# Fitting a nanobody to a replication protein A C-terminal domain-containing protein

The site on this target, a replication protein A C-terminal domain-containing protein from Betaproteobacteria, poses a problem of mixed chemistry. Hydrophobic side chains that favor burial lie beside acidic groups and loop backbone, which need polar partners once water is displaced. All structures and outcomes here are computed predictions, unverified by measurement.

Target sequence: MATSDQLLNLLSRHIGKGNGIGVKQLAEQLGTPERHVRTLVSDLRDEGHAICGTPKHGYYIAATSEELTQTCEFLRNRAMLSLGLEAKLRRIPLPDLLGQLHLPT

Starting nanobody: QVQLVETGGGLVQTGGSLRLSCKASGRAFELYNMGWFRQAPGKERDFVAKITGIGGTTTYADSVKGRFTISRDNASNMVYLLMNNLKPEDTAVYYCAAGPQLRALGNGPGDYDYWGQGTQVTVSS

The predicted pose of the binder on its target:
């Protein structure tokens, strides 16, 4: 199984939006399933590494604050989708759920 | 996963100069923000200077601006602190520190994950 160290070393060659690498190519180079690559990306982000990723541009290390902002917007949208589903299951409005978590509405 | 080793400390007269070096090994050095901190006896570890991995942006403590220069060489995995016009109050153990891009944003020691063992700088009157 590939490690987060191996993924980070590979991504160090992919700095900036124009130099991204797709998850399929990362999986092939690391000899590991794509879902494991996504797990390693999540682990590295938790450590504080600025790994950007969009379907169009693949994964890359942020070179600018704008690239980082775009990645954060993508991650926020995914989180809000999940919270929306939770709000529906709890039968409360999403703003009320966000208030309970002290999150911006 | 990142090991840091400082060298270049020593005894120097007031007004003198030293260059500290920090050799980094381990994960993708170029992706880490690097800093120098110092700790005088009986005091907390104080910020001295930092340099970002991406962009190479430098920041200095007010007490060292104009006298100290931080630089890095990613090809050799080195960070440097050139210290000019040294004063007795610069006497301390100097530490090299490293943190990921999104953690080493501030000037506090808590923003850095990896630390060297330190090198003593003593400035005599």
């Amino acid at each position: 199984m590939a490690t987060s160290d191996q993924l980070l070393n590979l991504l160090s060659r992919h700095i900036g939006k124009g130099n991204g690498i797709g998850v399929k190519q990362l999986a092939e180079q690391l000899g590991t399933p794509e879902r494991h690559v996504r797990t390693l990306v999540s682990d590295l982000r938790d450590e504080g590494h600025a790994i950007c990723g969009t379907p169009k541009h693949g994964y890359y290390i942020a070179a600018t604050s704008e690239e980082l902002t775009q990645t954060c917007e993508f991650l926020r949208n995914r989180a809000m989708l999940s919270l929306g589903l939770e709000a529906k299951l709890r039968r409360i409005p999403l703003p009320d759920l966000l208030g309970q978590l002290h999150l911006p509405t | 996963q990142v090991q840091l080793v400082e060298t270049g400390g020593g005894l120097v007269q007031t007004g003198g100069s030293l260059r500290l070096s920090c050799k980094a090994s381990g994960r993708a050095f170029e992706l880490y923000n690097m800093g120098w901190f110092r700790q005088a006896p009986g005091k907390e570890r104080d910020f001295v200077a930092k340099i970002t991995g991406i962009g190479g942006t430098t920041t200095y403590a007010d007490s060292v601006k104009g006298r100290f220069t931080i630089s890095r060489d990613n090809a050799s995995n080195m960070v440097y602190l050139l210290m000019n016009n040294l004063k007795p109050e610069d006497t301390a153990v100097y530490y090299c520190a490293a943190g990921p891009q999104l953690r080493a944003l501030g000037n506090g020691p808590g923003d850095y994950d990896y630390w060297g063992q330190g090198t003593q700088v003593t400035v005599s009157s």

Numbering is sequential along each chain, with no antibody scheme applied. Every replacement is in the binder, and target residues are identified as such. Each candidate is built from and compared with the incumbent, the best design so far.

Initially, the binder's CDR1 lies against the helix bearing target Leu8 and Ser12, CDR2 meets target Ile15 and Ala63, and CDR3 runs along target Gly48 to Ala50.

## 1. Positions 31, 101 and 113

Threonine in place of Leu31, phenylalanine in place of Gln101 and asparagine in place of Asp113, versus the incumbent: predicted binding is far weaker. Leu31 rests on target Leu8, Ser12, Ile15 and Ile61, while Gln101 hydrogen-bonds to the backbone of target Ala62, which a phenyl ring cannot do. Asp113 only grazes target Glu47. The candidate has no reliable pose, so explanations remain inferences.

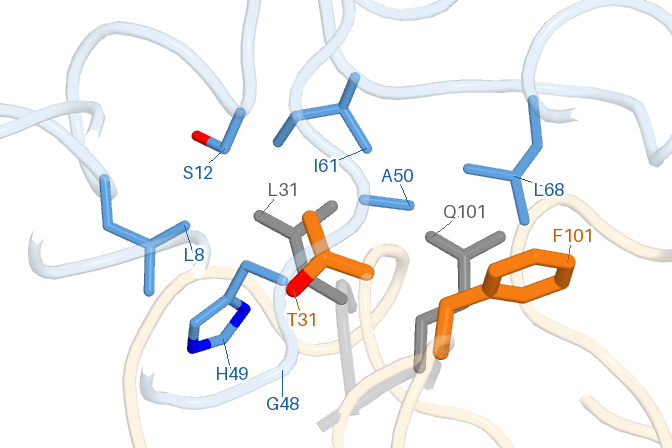
Thr31 and Phe101 near target Leu8, Ala50 and Ile61, with old side chains gray, new ones orange and target residues blue. Dashes in these pictures mark polar contacts in a single prediction; a bond that most other predictions lack is treated as absent in the text.

## 2. Positions 28, 54 and 102

Predicted binding after serine in place of Ala28, tyrosine in place of Ile54 and arginine in place of Leu102 is sharply reduced. No convincing pose emerges. The original side chains are all nonpolar, with Ala28 against target Leu8 and Leu102 along target Gly48 to Ala50, and burying polar substitutes may be costly.

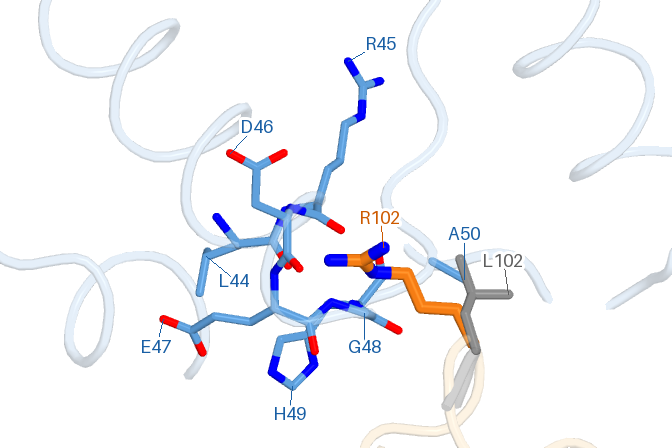
Arginine replacing Leu102, overlaid on the incumbent's pose near target Gly48 to Ala50.

## 3. Positions 27, 31 and 102

With histidine in place of Arg27, isoleucine in place of Leu31 and tryptophan in place of Leu102, computed affinity decreases steeply. Histidine is a poor substitute in Arg27's salt bridges to target Asp5 and Glu47, and tryptophan may crowd the target loop. Without a dependable pose, the causes cannot be separated.

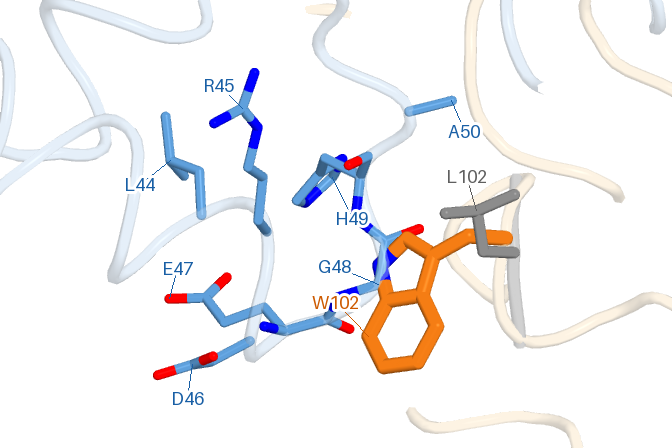
Tryptophan replacing Leu102, overlaid on the incumbent's pose near target Gly48 to Ala50.

## 4. Positions 30, 54 and 100

The predicted outcome for glutamine in place of Glu30, valine in place of Ile54 and serine in place of Pro100 is a gain over the incumbent. Gln30 keeps the hydrogen bond to target Ser12, and Val54 still covers target Ile15 and Ala63. Ser100 adds hydrogen bonds to the backbone of target Glu47 and Gly48, plausibly because serine has donors that proline lacks. Binder Gln101 also gains a bond to target Ala50's backbone. All three replacements carry forward, sharing the credit.

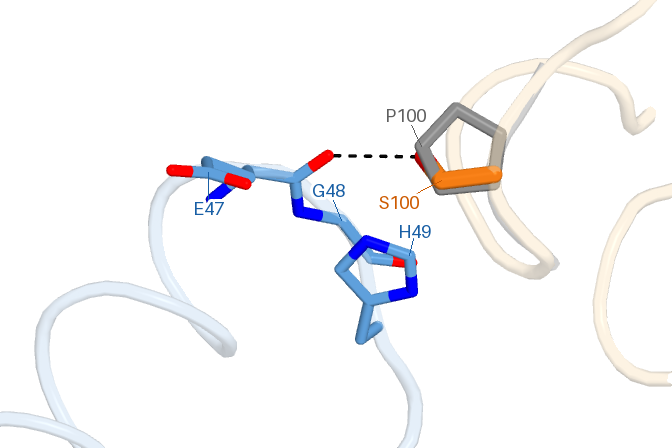
Serine replacing Pro100 beside target Glu47, Gly48 and His49.

## 5. Positions 27 and 101

When you put glutamine in place of Arg27 and glycine in place of Gln101, modelled affinity falls greatly. In this incumbent, Arg27 no longer forms salt bridges and simply leans on target Asn9. Removing the Gln101 side chain from target Ala50 and Ala62 seems the likelier reason that no stable placement is found.

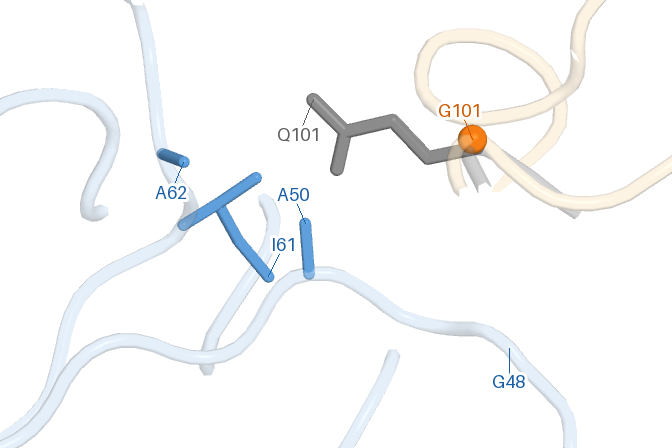
Glycine replacing Gln101, overlaid on the incumbent's pose near target Ala50 and Ala62.

## 6. Positions 28 and 32

Tryptophan in place of Ala28 and serine in place of Tyr32, versus the incumbent: much weaker predicted binding. Both original residues touch target Leu8, and Tyr32 also meets target His49. The pose becomes uncertain, perhaps because one position is overfilled and the other left hollow.

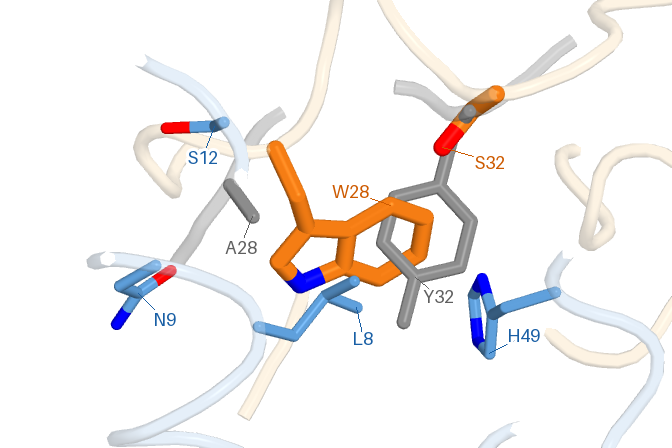
Trp28 and Ser32 near target Leu8, Asn9 and His49.

## 7. Positions 31, 100 and 102

After proline in place of Leu31, valine in place of Ser100 and alanine in place of Leu102, expected binding is greatly reduced, with no trustworthy pose. Proline could distort CDR1, valine lacks serine's hydroxyl, and alanine is probably too short to reach target Leu68, which Leu102 now contacts.

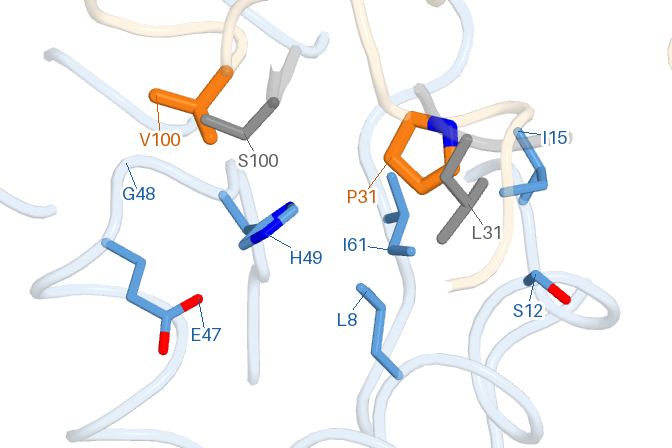
Pro31 and Val100 near target Leu8, Ile15 and Gly48.

## 8. Positions 32 and 54

As a result of lysine in place of Tyr32 and leucine in place of Val54, predicted affinity decreases severely. Lysine trades the ring against target Leu8 and His49 for a flexible, charged chain. Leucine stays hydrophobic but branches differently, and may fit less well by target Ile15. The candidate's placement is unresolved.

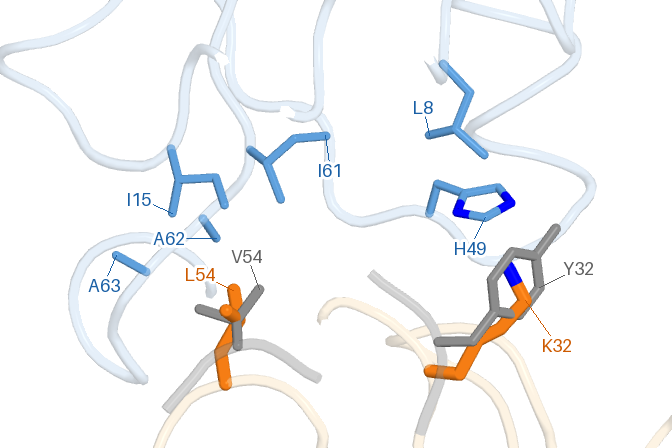
Lys32 and Leu54 near target His49, Ile15 and Ala63.

## 9. Positions 31, 100 and 101

The computed outcome for alanine in place of Leu31, lysine in place of Ser100 and alanine in place of Gln101 is a heavy loss. No credible pose results. The alanines remove packing surface and a polar amide, while lysine may be too long to bond to the nearby target backbone as serine does.

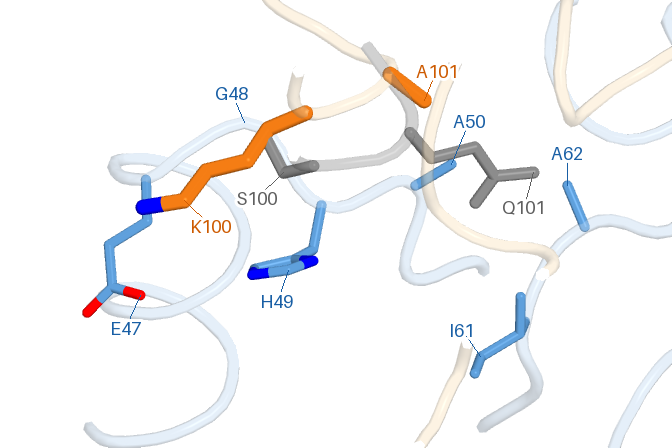
Lys100 and Ala101 near target Glu47, Gly48 and Ala62.

## 10. Positions 54 and 103

Put phenylalanine in place of Val54 and tyrosine in place of Arg103, and predicted affinity falls a long way. Arg103 only brushes target Glu47 and Gly48, so suspicion rests more on a bulky ring beside target Ile15 and Ala63. There is no firm pose to confirm this.

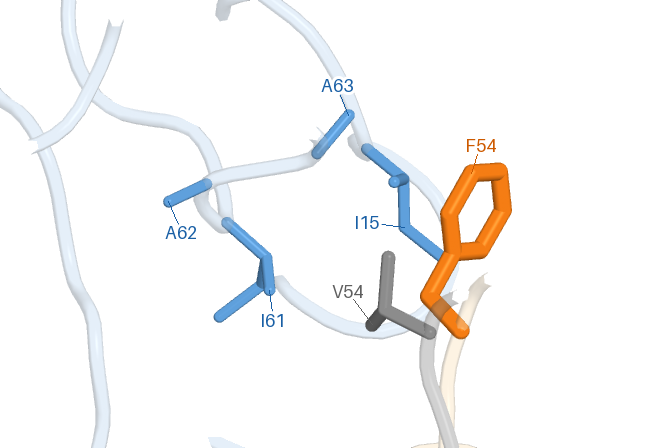
Phenylalanine replacing Val54, overlaid on the incumbent's pose near target Ile15 and Ala63.

## 11. Positions 27, 54 and 100

Lysine in place of Arg27 and aspartate in place of both Val54 and Ser100, versus the incumbent: far weaker modelled binding, without a settled pose. Lysine preserves the charge at 27. The carboxylates look more troublesome, since one would face hydrophobic target Ile15 and the other acidic target Glu47 and nearby backbone carbonyls.

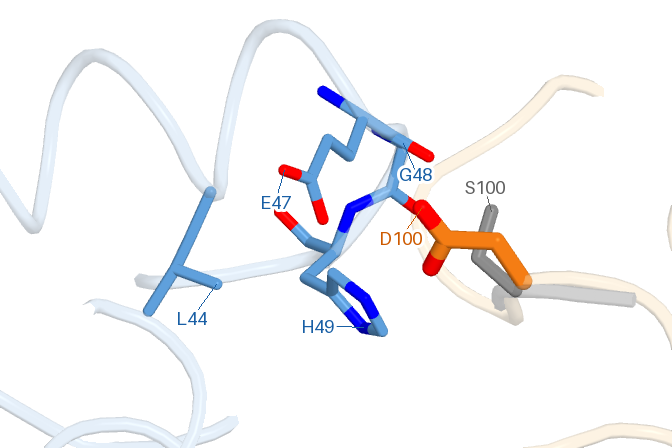
Aspartate replacing Ser100, overlaid on the incumbent's pose near target Glu47 and Gly48.

## 12. Positions 100, 101 and 102

Predicted binding after lysine in place of Ser100, histidine in place of Gln101 and phenylalanine in place of Leu102 is much reduced. This stretch of CDR3 hydrogen-bonds to the target backbone, and such bonds demand precise spacing. Bulkier side chains may prevent that approach, though the pose is too doubtful to tell.

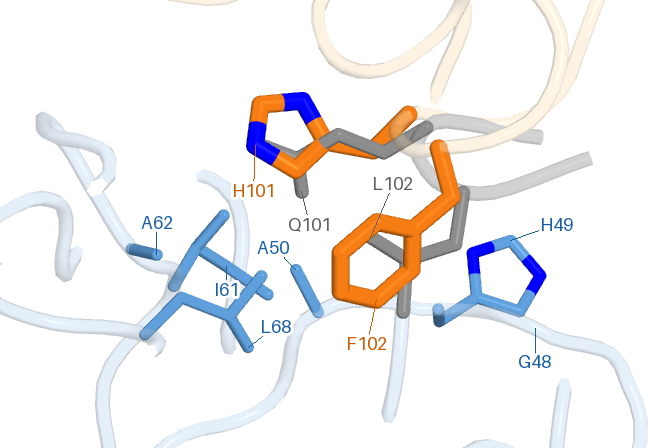
His101 and Phe102 near target Gly48, Ala50 and Leu68.

## 13. Positions 27, 30 and 103

With leucine in place of Arg27 and histidine in place of both Gln30 and Arg103, expected affinity decreases sharply and no clear pose remains. Gln30's hydrogen bond to target Ser12 is at risk, and two positive charges disappear. The arginines' modest contacts do little to explain so large a drop.

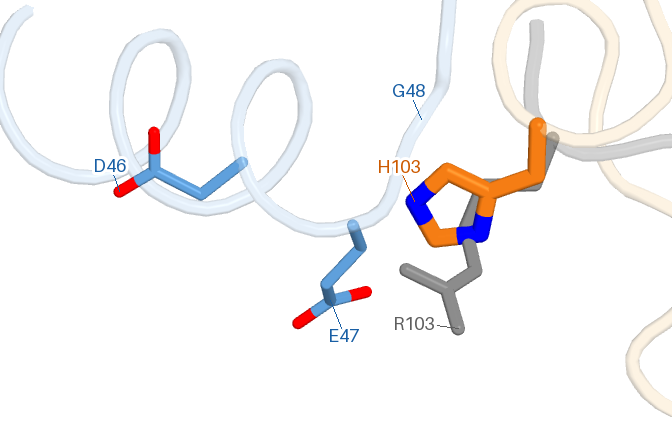
Histidine replacing Arg103 near target Asp46, Glu47 and Gly48.

## 14. Positions 32 and 102

The modelled outcome for arginine in place of Tyr32 and phenylalanine in place of Leu102 is a large loss against the incumbent. Arginine would bring charge toward target Leu8, and a rigid ring may fit poorly between target Ala50 and Leu68. Either could account for the lack of a convincing pose.

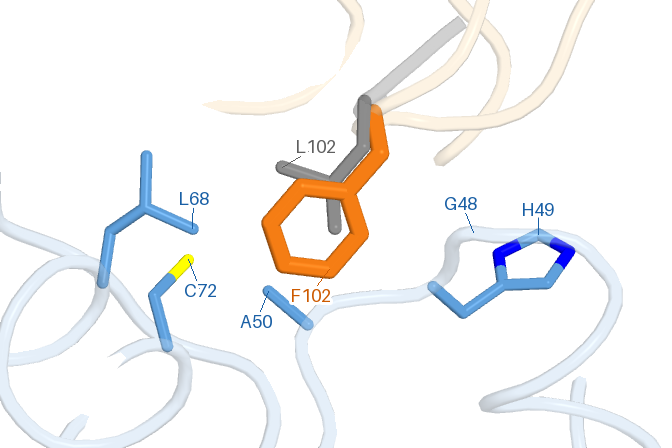
Phenylalanine replacing Leu102 near target Ala50, Leu68 and Cys72.

## 15. Positions 30 and 31

When you put isoleucine in place of Gln30 and valine in place of Leu31, predicted affinity rises. Val31 retains target Leu8, Ser12 and Ile61 but gives up target Ile15, which Ile30 now covers. Sharing this hydrophobic patch between neighbors apparently outweighs losing Gln30's hydrogen bond to target Ser12. The pair joins the incumbent.

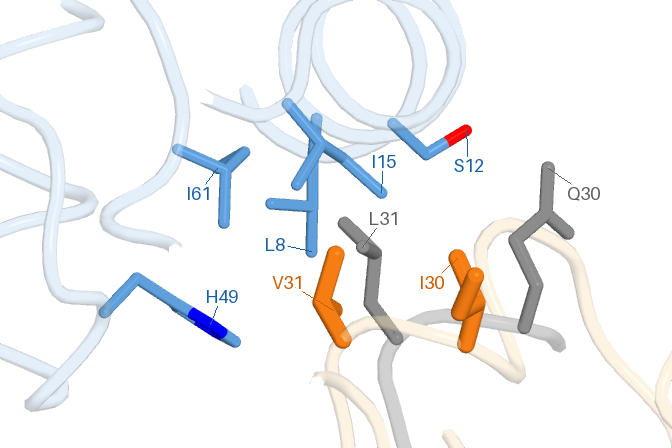
Ile30 and Val31 near target Leu8, Ser12, Ile15 and Ile61.

## 16. Positions 31, 32 and 103

Threonine in place of Val31, tryptophan in place of Tyr32 and tyrosine in place of Arg103, versus the incumbent: predicted binding is much weaker, and the pose is unreliable. Threonine brings a hydroxyl to a largely nonpolar patch. Tryptophan stays aromatic but may outgrow the space beside target Leu8 and His49.

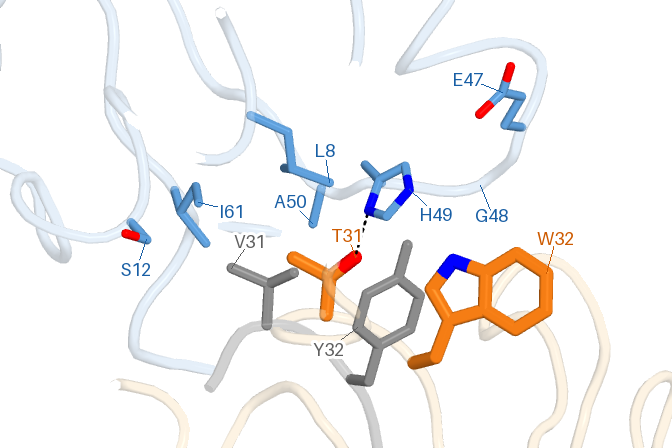
Thr31 and Trp32 near target Leu8, His49 and Ile61.

## 17. Positions 54, 55 and 113

After proline in place of Val54, methionine in place of Gly55 and asparagine in place of Asp113, computed binding is improved. Pro54 keeps the contacts with target Ile15 and Ala63 and may stiffen CDR2. Where glycine made no consistent contact, Met55 lies across target Ala63 and Thr64, a plausible source of the gain. Asn113 only skims target Glu47. All three enter the incumbent.

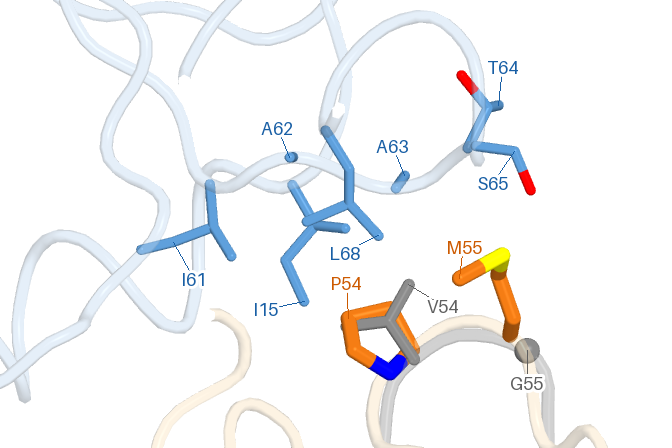
Pro54 and Met55 near target Ile15, Ala63 and Thr64.

## 18. Positions 31 and 55

As a result of threonine in place of Val31 and alanine in place of Met55, predicted affinity decreases. Thr31 keeps valine's partners, though with a more polar surface. Ala55 loses target Thr64 and scarcely reaches target Ala63. Binder Gln101 gains a backbone hydrogen bond to target Gly48, which apparently does not compensate. The incumbent stands.

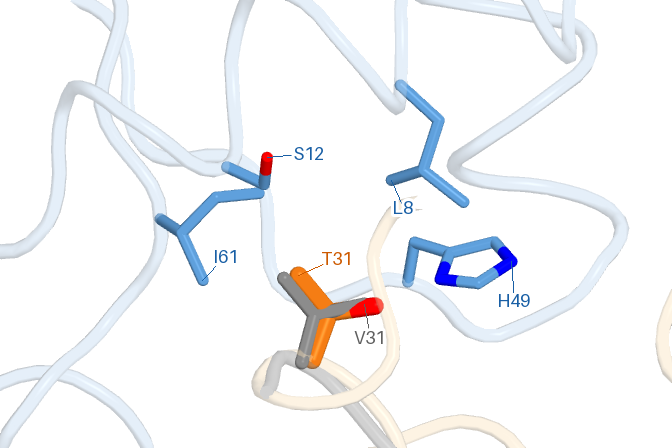
Threonine replacing Val31 near target Leu8, Ser12 and Ile61.

## The resulting design

Candidate 17 is the best overall, and is predicted to bind far better than the starting nanobody, with moderate confidence in its interface. It differs from the start by Ile30, Val31, Pro54, Met55, Ser100 and Asn113.

Final sequence: QVQLVETGGGLVQTGGSLRLSCKASGRAFIVYNMGWFRQAPGKERDFVAKITGPMGTTTYADSVKGRFTISRDNASNMVYLLMNNLKPEDTAVYYCAAGSQLRALGNGPGDYNYWGQGTQVTVSS

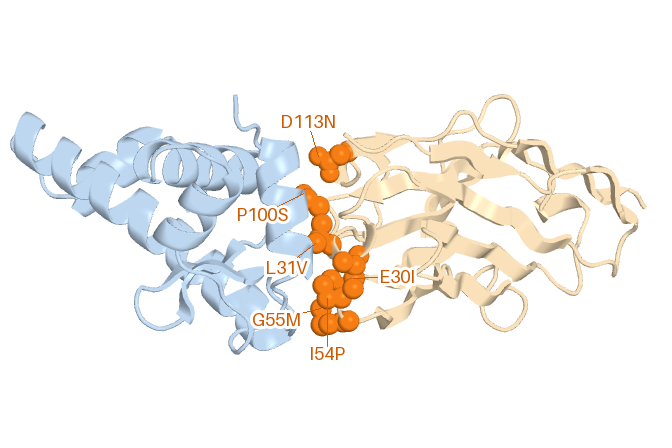
The final complex, with the target pale blue, the binder pale orange and side chains that differ from the start as orange spheres.

## What this target wants

The predictions favor aliphatic side chains over target Leu8, Ile15, Ile61 and Ala63. In the binder, that means alanine at 28, isoleucine at 30 paired with valine at 31, and a compact residue such as proline at 54. Methionine at 55 extends the coverage to target Thr64, while Tyr32 meets target His49.

In CDR3, they favor hydrogen bonding to the target backbone. Small, polar Ser100 bonds to target Glu47 and Gly48, and Gln101 reaches target Ala62. Leu102 pairs its own backbone with that of target Gly48 while resting on target Ala50. The starting salt bridges are absent from the final interface.

The predictions argue against aromatic bulk at binder positions 28, 54 and 102, charge at 32, 54 and 100, and giving up Tyr32, Gln101 or Leu102. Every candidate combines replacements, so these preferences are inferred from groups, and none is established for a single residue.